# A three-helix minibinder against an SCP2 domain

A binder at this site must cover exposed phenylalanine, leucine and methionine side chains while accommodating the backbone groups, amides and charges interspersed among them. The target is an SCP2 domain-containing protein from unclassified Chloroflexota, and the binder has 68 residues. All structures are computed, and the effect of each edit is inferred from a model's assessment of the predicted interface rather than measured.

Target sequence: MAEELTIEELMKRMPKAFLPEKAQGVEAVIQFHFTGGEAGDWYAAIAGGACSVDRGRRDNPTLAVTVDEQDWISIIGGKLNAMSAFAEQRLKLKGDLGLAMKMMGYFKL

Starting binder: SRVAAALKSAAEAIEGQSSEELREFRGELSEFIERMEGAEDPEEREDLEILREILKYLEREIERLESQ

Modelled complex:
């Protein structure tokens, strides 16, 4: 089933894809800086076995992600390899990369 | 090379972190690599090679910081 995804749709899906049993005791804020369009800044907050998302910026995020909107959509959709994007500076990460790797397992794709 | 570019990205991403923070990343990276070791897709196996090189780099950086 093909559909055109937006950043808003992807971010709103994060809480639904979240696997609380994989993130027990985890408290983290992931800050997204989306470029190339109008999505702008979003964050995901994990606390108390739940994941929430909202627009805007949080102070002192655990991890910051800077990425073009279309690249992020392609990564989540499986059309762009995340490691390749990271190596090519298309997926820019700053902060707690150990948490970033662990967080990949907190969500079903 | 793809490996060299990935190592540069990793170095930039972890800039300024303590050895304790890097040990946490090493642990998560090791677990991720272990989960990938059964991969048979050629692209995933190439990614795995890059991840192993990042792990080696990380181990060296931890040793350097803890030896100061």

Each mutant is made from, and compared with, the baseline, meaning the best design so far.

## Helix 1 and the target's F86–L97 surface

The R2W/A13V mutant underperforms in silico. In the baseline, binder R2 hydrogen-bonds to target S84, while A13 rests on target L97 and shares a backbone hydrogen bond with G95. The mutant cannot be placed confidently. Either the loss of arginine or the branching of valine near the target backbone could be responsible.

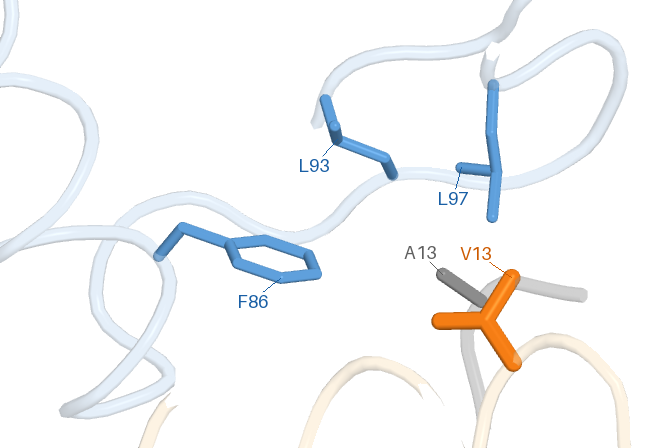
A13V near target F86, L93 and L97, with the old side chain gray, the new one orange and target residues blue. The close-ups each come from a single predicted structure, whose polar contacts are dashed; some don't hold up in repeat predictions, and the text doesn't count them.

S9L/A13Y is far less likely to bind, by the model. Binder S9 lies against target F86 and hydrogen-bonds to its backbone and to Q89. Leucine removes that hydroxyl, and tyrosine puts a large ring where alanine meets L97. No reliable pose emerges, and the two effects cannot be separated.

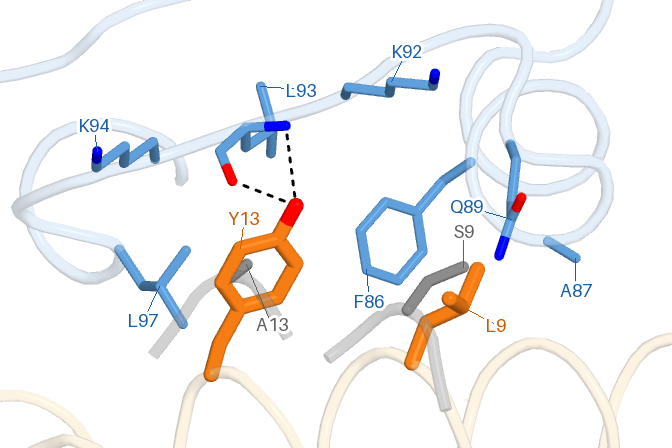
S9L and A13Y with target F86, A87, Q89, L93 and L97.

## Helices 2 and 3 and the connecting surface

F25W falls far below the baseline in silico. Binder F25, on helix 2, covers target L97 and G98. The mutant has no dependable pose, perhaps because the larger indole does not fit this close approach.

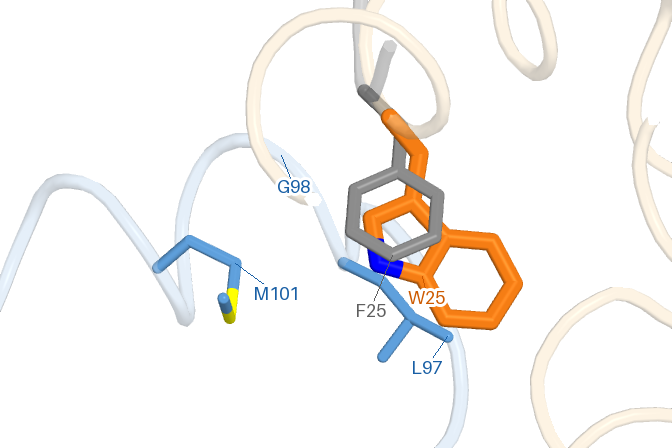
F25W beside target L97, G98 and M101.

By the model, D47N is less likely to bind. Binder D47, on helix 3, hydrogen-bonds to target N81 and touches M83. Asparagine is nearly the same shape, yet the complex becomes uncertain, suggesting that the carboxylate's charge or its ability to accept hydrogen bonds matters.

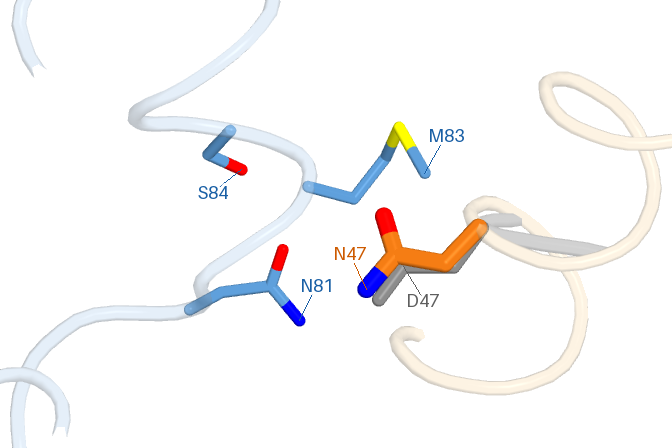
D47N laid onto the earlier design's pose, near target N81, M83 and S84.

E28D outperforms the starting design in silico and becomes the baseline. Binder E28 packs against target G98 and K102 and forms a salt bridge with the lysine. Aspartate keeps the bridge and the G98 contact, although it lies near the like-charged target D96. A shorter, less flexible acid may suit the spacing, but the contacts do not clearly explain the gain.

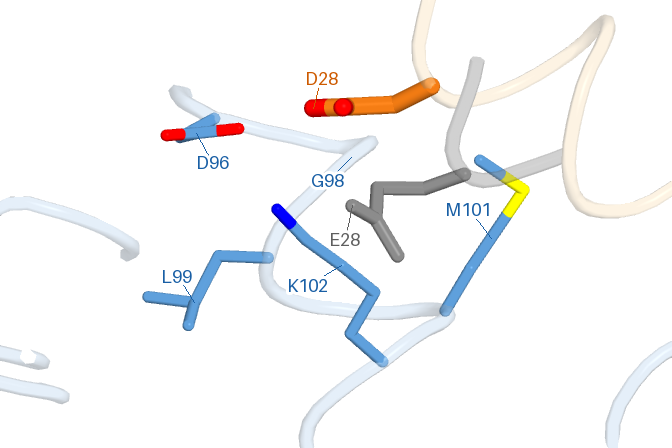
E28D among target D96, G98, M101 and K102.

The E15W/D47T mutant is much less likely to bind, by the model. Binder E15, in the loop after helix 1, makes a backbone hydrogen bond to target K94, and D47 engages N81 and M83. The mutant's placement is unresolved. Losing the aspartate again is a plausible cause, though tryptophan may contribute.

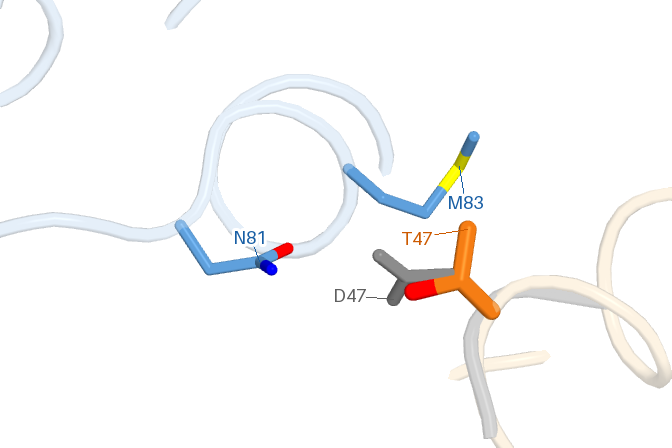
D47T laid onto the earlier design's pose, beside target N81 and M83.

D28S underperforms in silico. Serine touches target G98 and K102 and avoids the like-charge approach to D96, but it gives up the salt bridge. The backbone bond between binder A13 and target G95 also disappears. Pairing with K102 appears to be worth the repulsion.

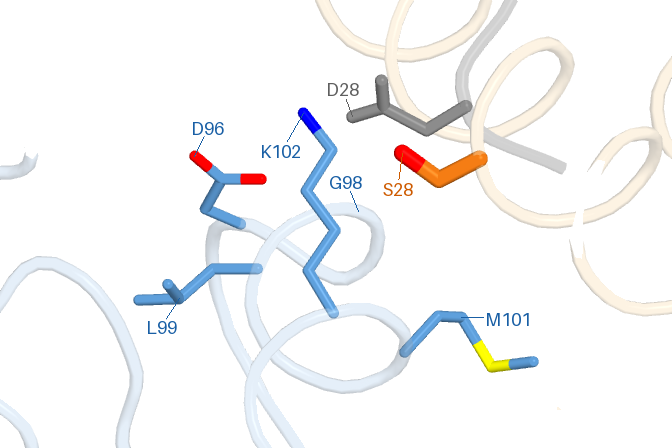
D28S with target D96, G98 and K102.

## The target's L93 strand and M101 patch

With A13S, the binder is more likely to bind, by the model, and this edit is carried forward. In the baseline, A13 packs against target L93 and L97 and bonds to G95 through its backbone. Serine retains the L97 contact and hydrogen-bonds to the L93 backbone instead, while binder A10 gains contact with target F86. A small hydroxyl probably satisfies the strand without crowding it.

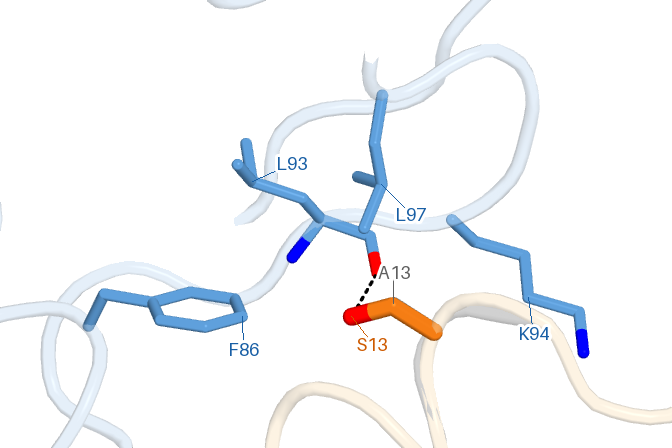
A13S against target F86, L93, K94 and L97.

S13I/L29W underperforms by a wide margin in silico. Isoleucine removes the hydroxyl facing target L93, and tryptophan enlarges the helix 2 residue that touches target M101. The model finds no convincing arrangement. Every mutant with a side chain larger than serine at position 13 has fared poorly, but each carries a second edit, so crowding there remains a hypothesis.

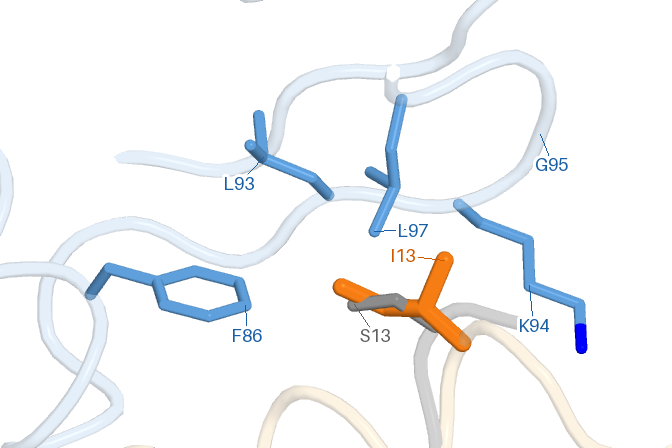
S13I laid onto the earlier design's pose, near target F86, L93, G95 and L97.

L29A leaves the binder less likely to bind, by the model. Alanine still reaches target M101, but binder L51 switches from target M83 to M101. The leucine at position 29 may fill space that keeps the neighboring helix seated.

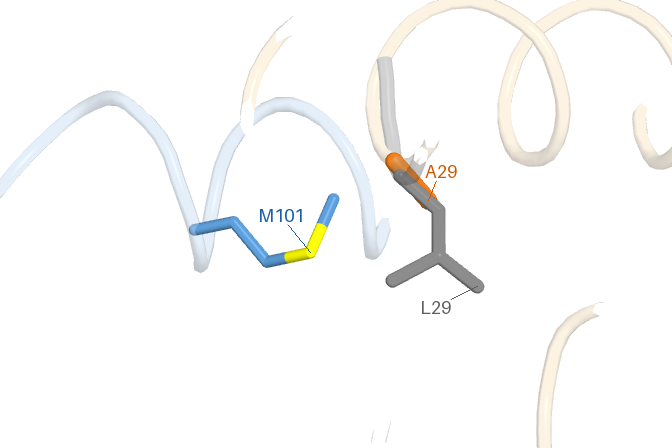
L29A next to target M101.

F32V performs about as well as the baseline in silico and is not retained. Both side chains pack against target M101, so this helix 2 position seems not to need an aromatic ring.

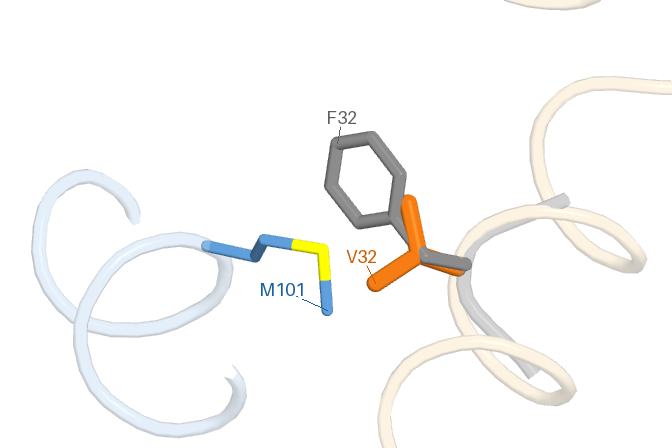
F32V next to target M101.

## Contacts around target N81, A87 and L97

The model rates S9A/E43W as less likely to bind. Alanine keeps the contact with target F86 but loses the hydrogen bonds to its backbone and to Q89. On helix 3, tryptophan still touches target N81 but lacks the hydrogen bond that E43 makes. Both edits remove polar pairing, and either could explain the decline.

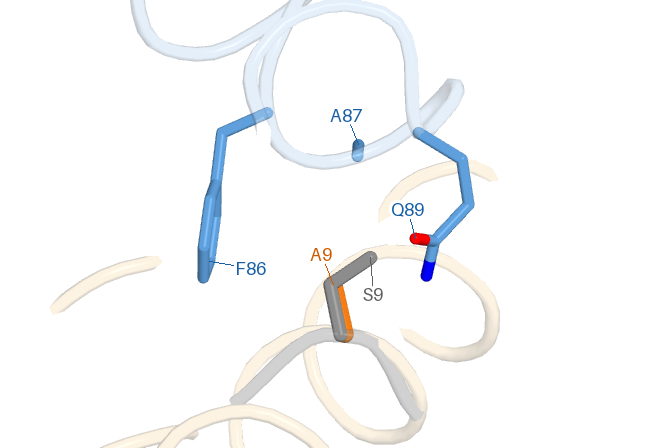
S9A with target F86, A87 and Q89.

In silico, A6W/E43T underperforms severely. Binder A6 touches only target A87, whereas tryptophan spreads across M83, F86 and A87. Threonine makes no stable target contact, giving up N81. Binder F25 gains contact with target G98, but the R2 bond to S84 and the A10 contact with F86 are lost. The indole may displace helix 1, although its effect is not isolated from that of E43T.

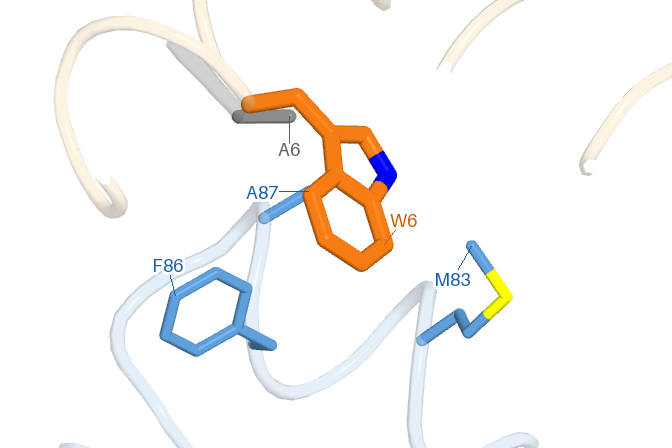
A6W across target M83, F86 and A87.

F25H is about as likely to bind as the baseline, by the model, and is set aside. Phenylalanine here covers target L97 and M101, while histidine lies against D96. Binder E31 gains a salt bridge to target K102, F32 reaches K102, and L51 reaches M101. Meanwhile, A10 loses target F86 and L29 loses M101. These exchanges may cancel, and the contrast with F25W suggests that ring size matters more than hydrophobicity.

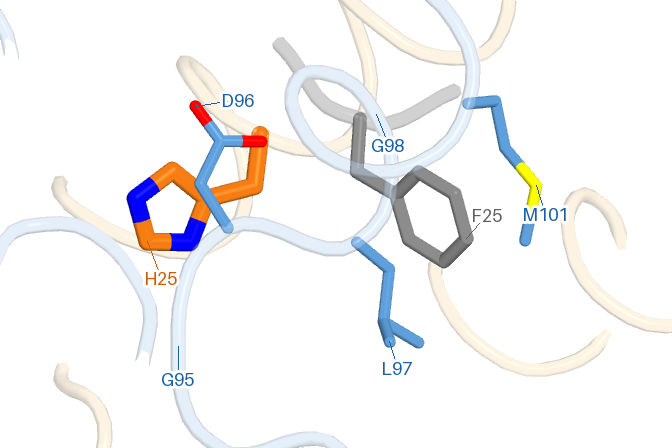
F25H near target D96, L97, G98 and M101.

## The face of helix 1

A5K makes no appreciable difference in silico and is not kept. Lysine preserves alanine's contact with target A87 and adds packing and a salt bridge with E88. That pair may be too exposed to solvent to contribute much.

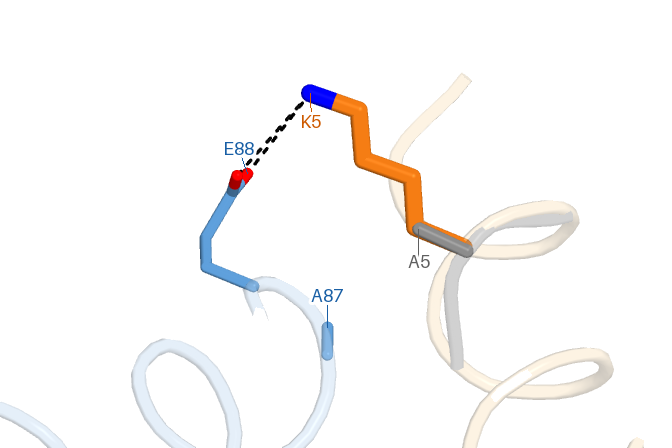
A5K beside target A87 and E88.

The A10M/E12K mutant outperforms the baseline in silico and replaces it. Binder A10 touches target F86, and methionine extends to L97 as well. Lysine keeps the hydrogen bond to target Q89 and the backbone bond to K94 that E12 makes, and it also packs against Q89. Binder S13 gains contact with F86, while I14 leaves L97 and E15 loses its backbone bond to K94. Fuller coverage of the hydrophobic patch is a plausible explanation, but neither edit is tested alone.

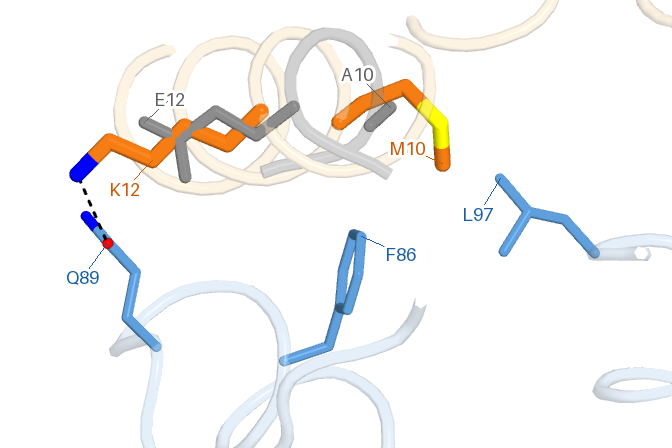
A10M and E12K with target F86, Q89 and L97.

A5Y matches the baseline in silico, roughly speaking, and is not adopted. Tyrosine touches target A87 as alanine does, while binder A6 loses its own contact there. The ring appears to offer no net benefit at this edge.

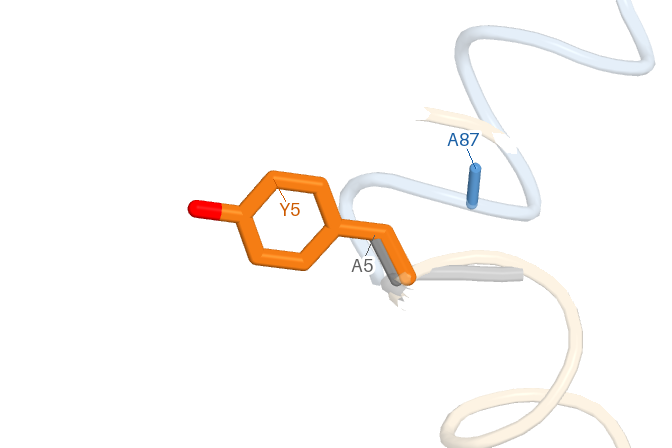
A5Y beside target A87.

## What the predictions favor

The best design carries A10M, E12K, A13S and E28D. It has a confidently predicted interface and is far more likely to bind than the starting design, by the model.

Final binder: SRVAAALKSMAKSIEGQSSEELREFRGDLSEFIERMEGAEDPEEREDLEILREILKYLEREIERLESQ

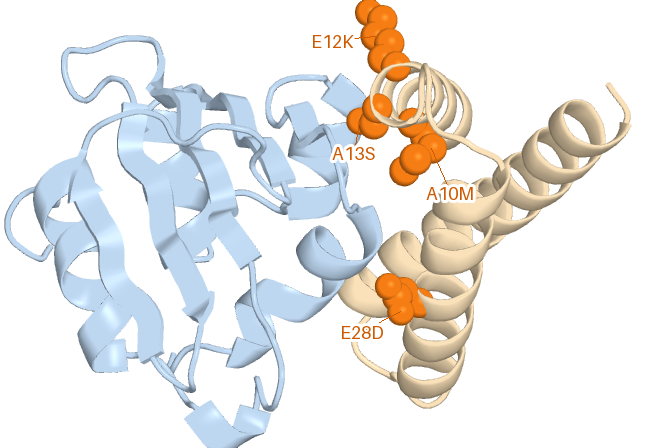
The final complex, with the target pale blue, the binder pale orange and side chains that differ from the start shown as orange spheres.

The predictions favor moderately sized hydrophobic side chains over the target's nonpolar surface. Binder M10 spans target F86 and L97, F25 covers L97 and M101, L29 and F32 meet M101, and I50 and L51 cover M83. Position 29 prefers leucine to alanine, whereas position 32 accepts valine and position 25 accepts histidine.

Compact polar residues are favored around that surface: serine at binder position 13 for the target L93 backbone, aspartate at 28 for K102, and aspartate at 47 for N81. Binder R2, S9 and E43 bond to target S84, the F86 backbone and N81, respectively, and seem worth keeping, though they are only changed in double mutants. K12, which meets target Q89, is supported only together with M10.

The edits to avoid are tryptophan at position 25, removal of the acid at 28 or 47 and, less certainly, bulky residues at 6, 9, 13 or 29. A charge or a ring at position 5 brings no predicted advantage.